# Side-chain replacements in a nanobody against a DUF59 protein

The target is a DUF59-containing protein from Aquificota.

Target sequence: MGKLISEVEILKLLKEVYDPEIPLDIVNLGLVRRIIIDDGKIEIVLTLTTPNCPLEDLITRSIINKLSKRLDGMTEVSIRFDFSKPWNTKMISEEGKEKLRSLGWKV

Starting nanobody, numbered sequentially along the chain: EVQLVESGGGVVQPGGSLRLSCAASGFSLSDSTPYWYRQAAGIERELIASITIRGITNYVKSVKGRFTISRDNSENTMYLQMNSLRAEDTGLYYCATWRVNRERNGSTFHWGQGTLVTVSS

Predicted structure:
């Protein structure tokens, strides 16, 4: 029986990935739309506070770097960005809002 | 179906050389960015080498000057030439690719299953 990562474990790793402009991890910032795990293949669907191709690349590389270190037995990780529903500040978690407020952000 | 198959691992003496191969199928390697990772026992998998679509190579400090990543797009295969091997180079070596799909606004990483390199006296 192979080792399979759970969604909870993926979310923990994603909490180590930060938005390069907002000092908050992408999970608390509300950028993770879906995580799909199917037979050793992972798909992560993300958004951004504003669509931005260089930021997509930076975030994708950070996620792959984290996942590649932890994912024995996985053969594929797909990461795509879905901007069909614009991001807004209501998507920030309560924990995320507290962290930003402690850094002086008005949220 | 996208597949990456590594070969060329084995047992070698310190100071020796090995050439790892990674055959790609189900996609064109010319449209992707090849990577090599390694994983020693009890240590997290680390990225050690990459080569861009334009042929620009990057290496971590511990292998720079000793290892050379390359690819042969006509054979749809990537390589890692490992020279001056040391005991700390022992581990599983994984090839990987990054493919961008701009129509899907996404990227996909694939990994192979790994090939074992053992450097022992």
């Amino acid at each position: 029986m192979g080792k399979l990562i759970s969604e909870v474990e993926i979310l923990k790793l994603l909490k180590e990935v930060y938005d390069p402009e907002i000092p908050l991890d992408i999970v608390n910032l509300g950028l993770v739309r879906r995580i799909i795990i199917d037979d050793g293949k992972i798909e992560i669907v993300l958004t951004l506070t504003t669509p931005n191709c260089p930021l997509e690349d930076l975030i994708t590389r950070s996620i792959i770097n984290k996942l590649s270190k932890r994912l024995d037995g996985m053969t594929e990780v797909s990461i795509r960005f879905d901007f069909s529903k614009p991001w807004n500040t209501k998507m920030i978690s309560e924990e995320g809002k507290e962290k930003l407020r402690s850094l002086g952000w008005k949220v | 179906e996208v597949q990456l198959v590594e070969s060329g691992g084995g047992v070698v003496q310190p100071g020796g050389s090995l050439r790892l191969s990674c055959a790609a199928s189900g996609f064109s390697l010319s449209d992707s960015t090849p990577y090599w990772y390694r994983q020693a026992a009890g240590i997290e998998r680390e990225l050690i080498a990459s080569i861009t679509i334009r042929g620009i190579t990057n290496y971590v400090k511990s292998v720079k000057g000793r290892f050379t990543i390359s690819r042969d797009n006509s054979e749809n295969t990537m390589y890692l030439q490992m020279n001056s091997l040391r005991a700390e180079d022992t581990g599983l070596y994984y090839c990987a690719t990054w493919r961008v799909n701009r129509e899907r606004n996404g990227s996909t990483f694939h990994w192979g299953q790994g090939t074992l390199v053992t450097v022992s006296s």

All structures and binding effects are computational predictions, with no experimental measurement behind them.

## Glycine 106 to aspartate

In the starting design, which serves as the first reference, Gly106 of the CDR3 loop only grazes target Ile79 and Arg80. With aspartate here, predicted binding gets far worse. No reliable pose emerges, so contacts cannot explain why an acid fails beside an arginine.

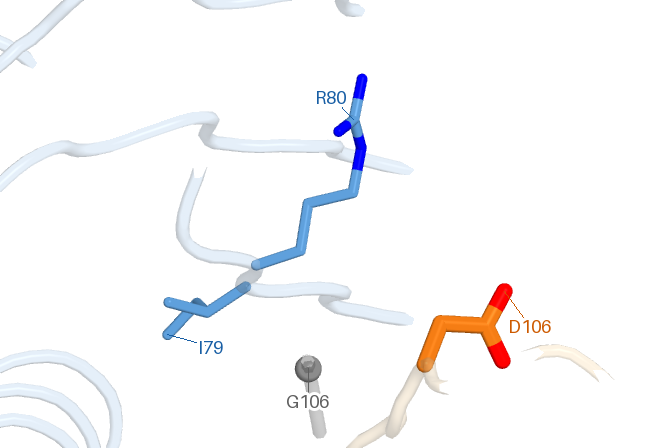
Glycine 106 (gray) to aspartate (orange), overlaid on the reference pose beside target Ile79 and Arg80 (blue). Here and below, any dashes link polar atoms that lie close in one sampled model; some don't hold up in repeat predictions, and the text doesn't count them.

## Glycine 106 to glutamate

The same lightly engaged glycine becomes glutamate. This variant should bind more avidly than the reference, and takes its place. Glu106 rests against target Arg80, although it also approaches the like-charged target Glu43. Its extra methylene may provide reach that aspartate lacks.

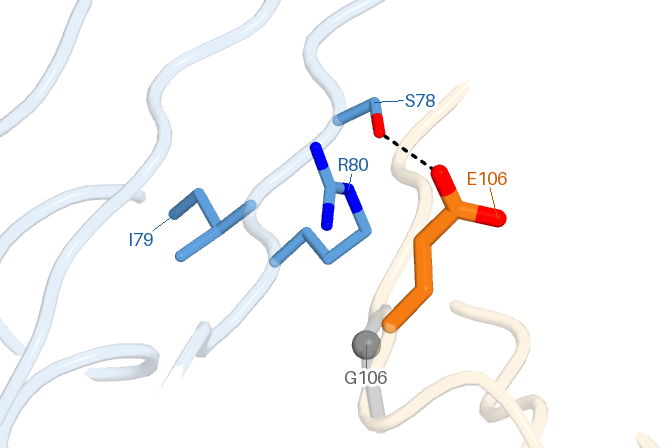
Glycine 106 to glutamate, with target Ser78, Ile79 and Arg80.

## Asparagine 105 to serine and serine 107 to isoleucine

Nanobody Asn105 and Ser107 form backbone hydrogen bonds with target Phe81 and Ile79, respectively, and Asn105 also packs against Phe81. The prediction for this pair is that binding deteriorates sharply. No dependable complex forms, perhaps because pairing with the target strand is disturbed, but neither replacement can be blamed individually.

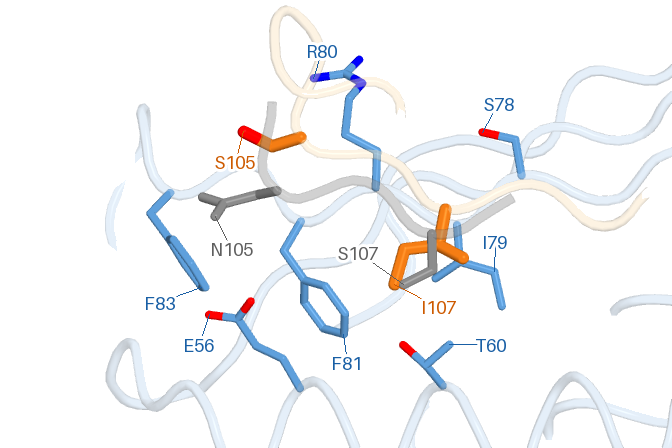
Serine 105 and isoleucine 107, overlaid on the reference pose near target Ile79 and Phe81.

## Asparagine 105 to arginine

Asn105, the partner of target Phe81, now changes alone. When it comes to arginine, modelled binding gets better, and the variant becomes the reference. Arg105 keeps the backbone bond, forms a salt bridge with target Glu56 and lies against target Phe83. A long, positive side chain apparently links the strand to the neighbouring helix.

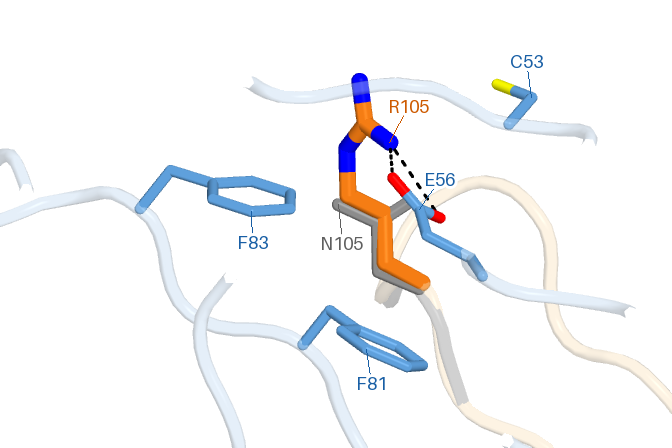
Asparagine 105 to arginine, with target Glu56, Phe81 and Phe83.

## Asparagine 101 to serine and serine 107 to alanine

In CDR3, Asn101 has no lasting target contact, whereas Ser107 pairs with target Ile79. The double variant should bind far less avidly than the reference. It finds no convincing pose. Alanine can still make backbone bonds, so the lost hydroxyl or a change in loop shape at 101 may be responsible.

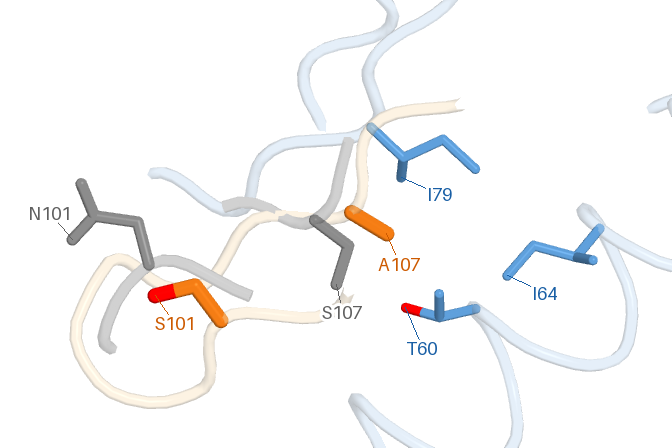
Replacement by serine 101 and alanine 107, with target Thr60, Ile64 and Ile79.

## Serine 107 to isoleucine and threonine 108 to histidine

Ser107 bonds to the backbone of target Ile79, and its neighbour Thr108 touches target Glu76. The computed result is that binding deteriorates greatly. The nanobody cannot be placed with confidence. Added bulk could crowd the paired strands, though the two effects are not separated.

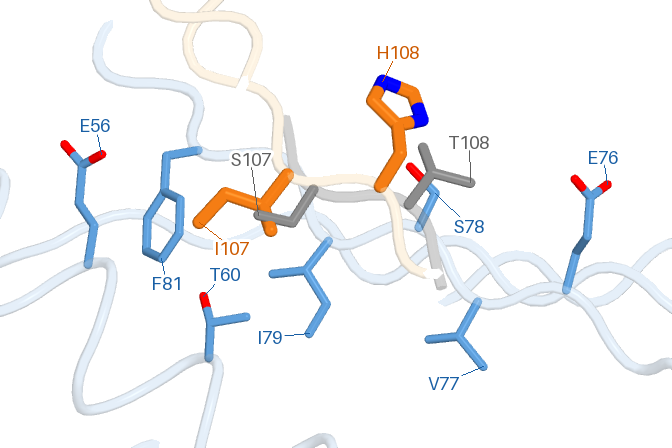
Replacement by isoleucine 107 and histidine 108, with target Glu76 to Ile79.

## Threonine 33 to valine and threonine 108 to aspartate

Thr33 in CDR1 makes no persistent contact, while Thr108 lies against target Glu76. With both replaced, predicted binding gets much worse. No reliable pose remains. Repulsion between Asp108 and target Glu76 is plausible, but this variant cannot exclude an effect of Val33.

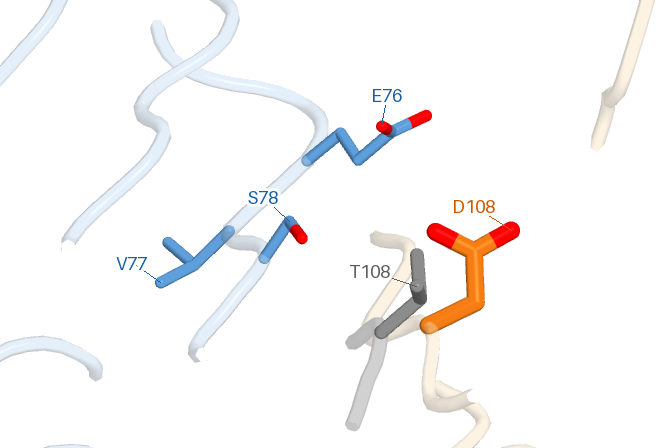
Threonine 108 to aspartate, overlaid on the reference pose near target Glu76, Val77 and Ser78.

## Glutamate 106 to aspartate

Nanobody Glu106 hydrogen-bonds to target Ser78 and packs against target Arg80, with the target's Glu43 nearby. The aspartate variant should bind much less avidly than the reference. Its placement is uncertain, as with the earlier aspartate here. Since charge is unchanged, side-chain length or aspartate's poor fit to strand conformations probably matters.

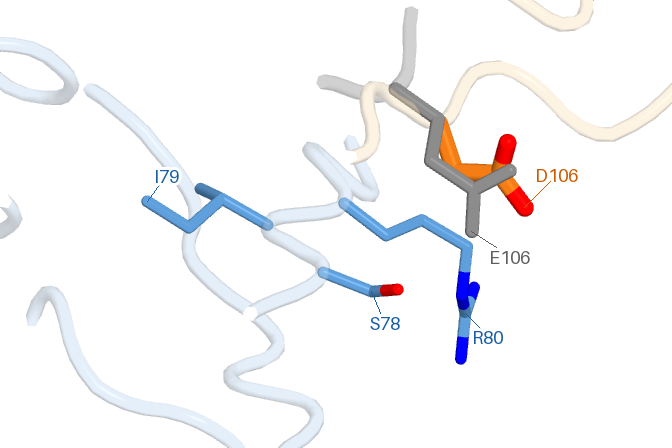
Glutamate 106 to aspartate, with target Ser78, Ile79 and Arg80.

## Phenylalanine 109 to threonine

Phe109 in CDR3 covers Thr60 and Ile64 on the target helix and pairs with the backbone of target Val77. The expectation for threonine is that binding deteriorates severely. No credible complex results, suggesting that a small polar side chain cannot supply the ring's hydrophobic packing.

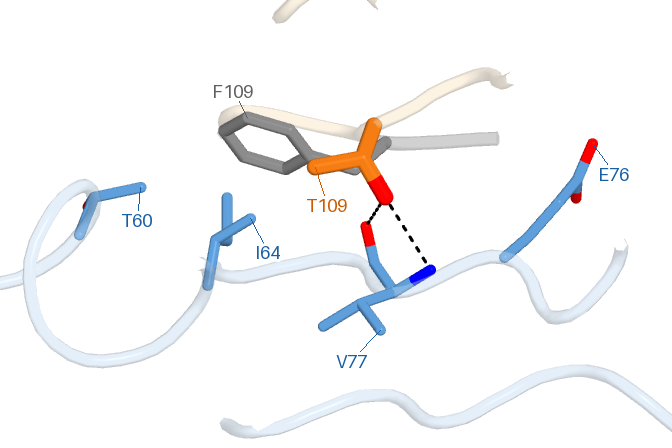
Phenylalanine 109 to threonine, with target Thr60, Ile64 and Val77.

## Arginine 104 to glycine

Arg104 in CDR3 merely brushes target Arg80 and Phe81. With glycine, modelled binding gets far worse. Gly104 has no steady partner, and so little lost contact does not explain the outcome. Greater loop flexibility is one possibility.

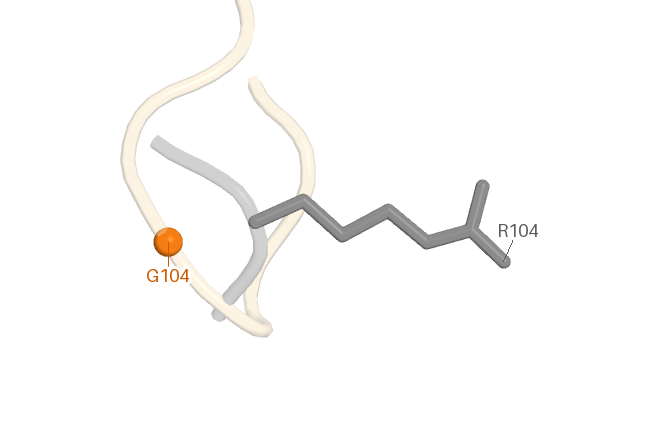
Arginine 104 to glycine, with no target residue close enough to draw.

## Threonine 108 to aspartate

Thr108, which touches target Glu76, is now replaced alone. This variant should bind far less avidly than the reference. Again no pose is dependable, so aspartate suffices for the loss without Val33, consistent with repulsion from target Glu76 or weakened strand pairing.

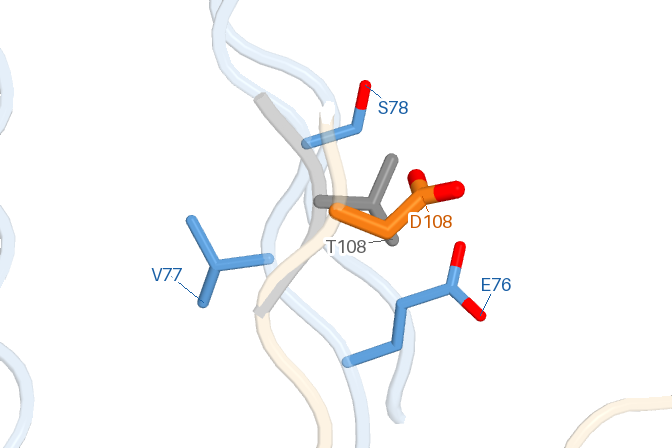
Threonine 108 to aspartate, superposed on the reference pose beside target Glu76, Val77 and Ser78.

## Serine 32 to alanine

Ser32 in CDR1 has no stable contact with the target. The prediction for alanine is that binding improves, making this the new reference. Ala32 likewise has no partner, but nanobody His110 gains a hydrogen bond to target Glu76. The benefit is presumably indirect.

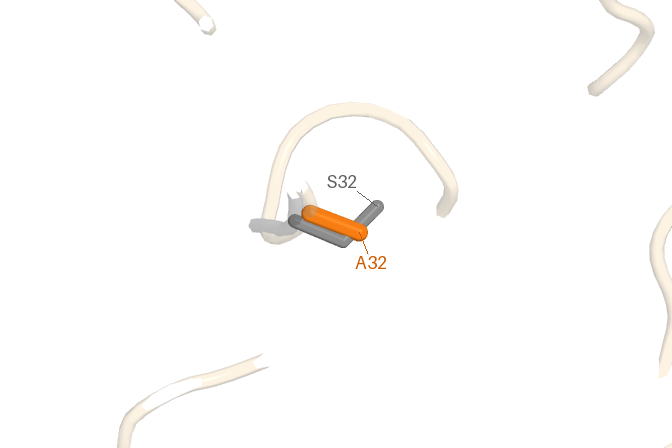
Serine 32 to alanine, with no target residue near enough to show.

## Arginines 104 and 105 to tyrosine

Arg104 skims target Arg80 and Phe81, while Arg105 engages target Glu56, Phe81 and Phe83. With two tyrosines, computed binding gets much worse. The nanobody adopts a different pose, in which Tyr105 meets target Leu58, Arg61, Ser62 and Asn65, hydrogen-bonding to Arg61, and Tyr104 has no lasting contact. Loss of the salt bridge may contribute, though neither replacement is isolated.

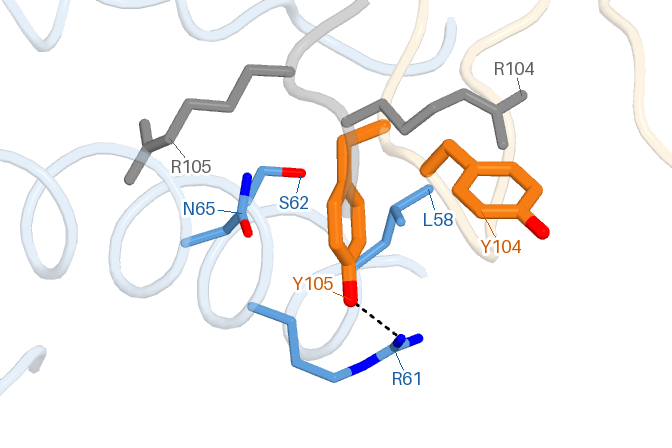
Tyrosines 104 and 105 with target Leu58, Arg61, Ser62 and Asn65, the reference overlaid on the new pose.

## Arginine 105 to glycine

This replacement removes the side chain that bridges to target Glu56 and touches target Phe83. The variant should bind far less avidly than the reference. It has no reliable pose, which suggests that backbone pairing with target Phe81 needs side-chain support.

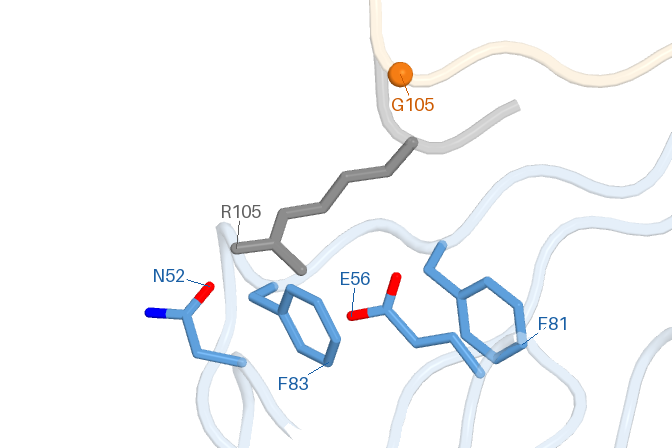
Arginine 105 to glycine, overlaid on the reference pose near target Glu56, Phe81 and Phe83.

## Arginine 105 to tryptophan

An aromatic side chain replaces the same arginine beside target Glu56 and Phe83. Here the modelled outcome is that binding deteriorates steeply. No convincing complex appears, so bulk seems a poor substitute for arginine's charge and flexibility.

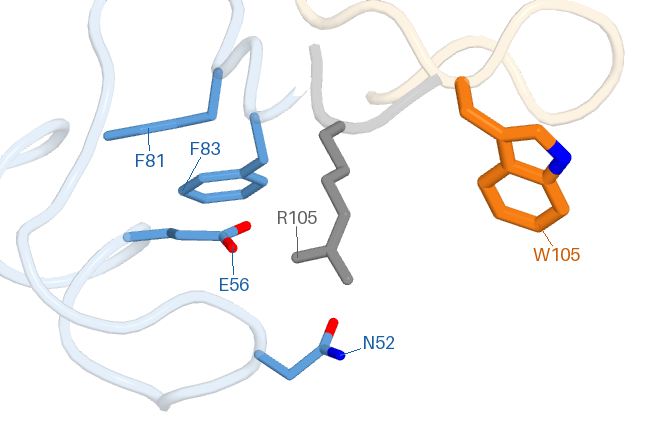
Arginine 105 to tryptophan, overlaid on the reference pose near target Glu56, Phe81 and Phe83.

## Phenylalanine 109 to tyrosine

Phe109 currently contacts target Ile64 and the backbone of target Val77. When it comes to tyrosine, predicted binding gets worse. Both contacts survive, but nanobody Arg105 loses its packing against target Glu56, and Arg104 approaches the like-charged target Arg80. Accommodating the hydroxyl may shift the loop.

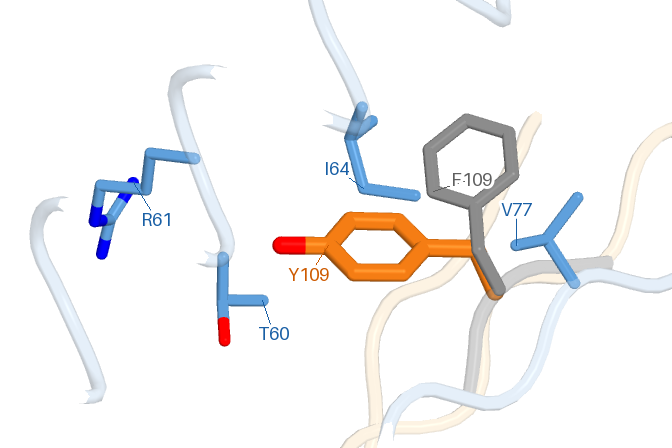
Phenylalanine 109 to tyrosine, with target Thr60, Arg61, Ile64 and Val77.

## Tryptophan 98 to glutamine and threonine 108 to valine

In CDR3, Trp98 leans on target Arg61 and Thr108 on target Glu76. The double variant should bind more avidly than the reference, and both replacements are carried forward. Gln98 makes no steady contact, Val108 still touches Glu76, and nanobody Glu106 is no longer close to target Glu43. Valine's preference for strands may help, but the credit cannot be divided.

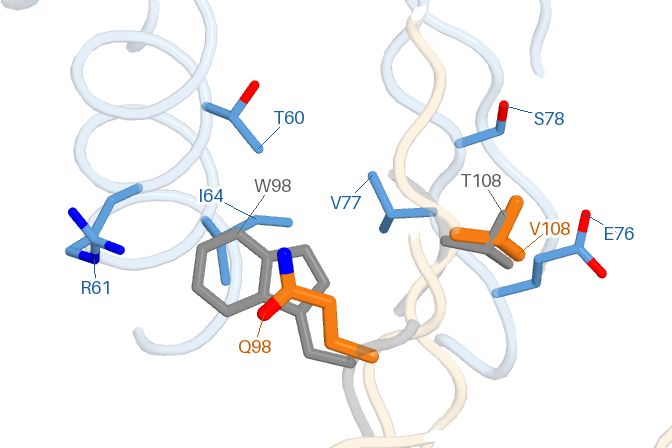
Replacement by glutamine 98 and valine 108, with target Arg61, Glu76 and Ser78.

## Valine 108 to aspartate

Val108 sits against target Glu76. The expectation for aspartate is that binding deteriorates greatly, leaving the reference unchanged. As with every Asp108 variant, no trustworthy pose is found, probably because two acids are brought together.

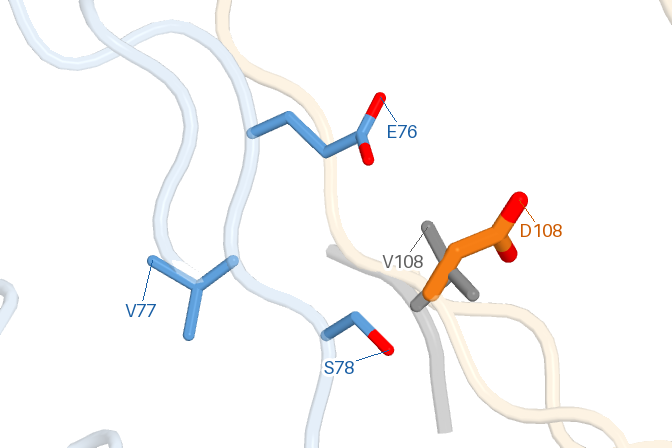
Valine 108 to aspartate, overlaid on the reference pose near target Glu76, Val77 and Ser78.

## What the target asks of a binder

The best variant combines serine 32 to alanine, tryptophan 98 to glutamine, asparagine 105 to arginine, glycine 106 to glutamate and threonine 108 to valine. It is predicted to bind far better than the starting design, through a confidently modelled interface.

Final sequence: EVQLVESGGGVVQPGGSLRLSCAASGFSLSDATPYWYRQAAGIERELIASITIRGITNYVKSVKGRFTISRDNSENTMYLQMNSLRAEDTGLYYCATQRVNRERRESVFHWGQGTLVTVSS

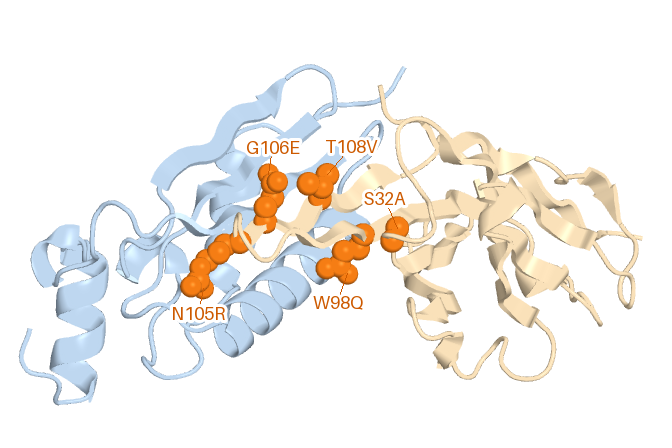
The final complex, with the target pale blue, the nanobody pale orange and replaced side chains as orange spheres.

The predictions favour a binder whose residues 105, 107, 109 and 111 pair through their backbones with target Phe81, Ile79, Val77 and Thr75. Around this core, nanobody Arg102 forms a salt bridge with target Asp57, and His110 bonds to target Glu76. Framework Tyr37, Glu44, Arg45 and Trp111 meet target Ser68, Lys69, Leu71 and Ile64, respectively.

The preferred side chains are arginine at 105 to reach target Glu56, glutamate at 106 for target Ser78 and Arg80, a neutral β-branched residue at 108, and phenylalanine at 109 against the helix. Alanine at 32 is also favoured, and serine is the cautious choice at 107, which is only ever replaced alongside another residue. The predictions disfavour aspartate at 106 or 108, glycine at 104 or 105, tryptophan at 105, and threonine or, less severely, tyrosine at 109.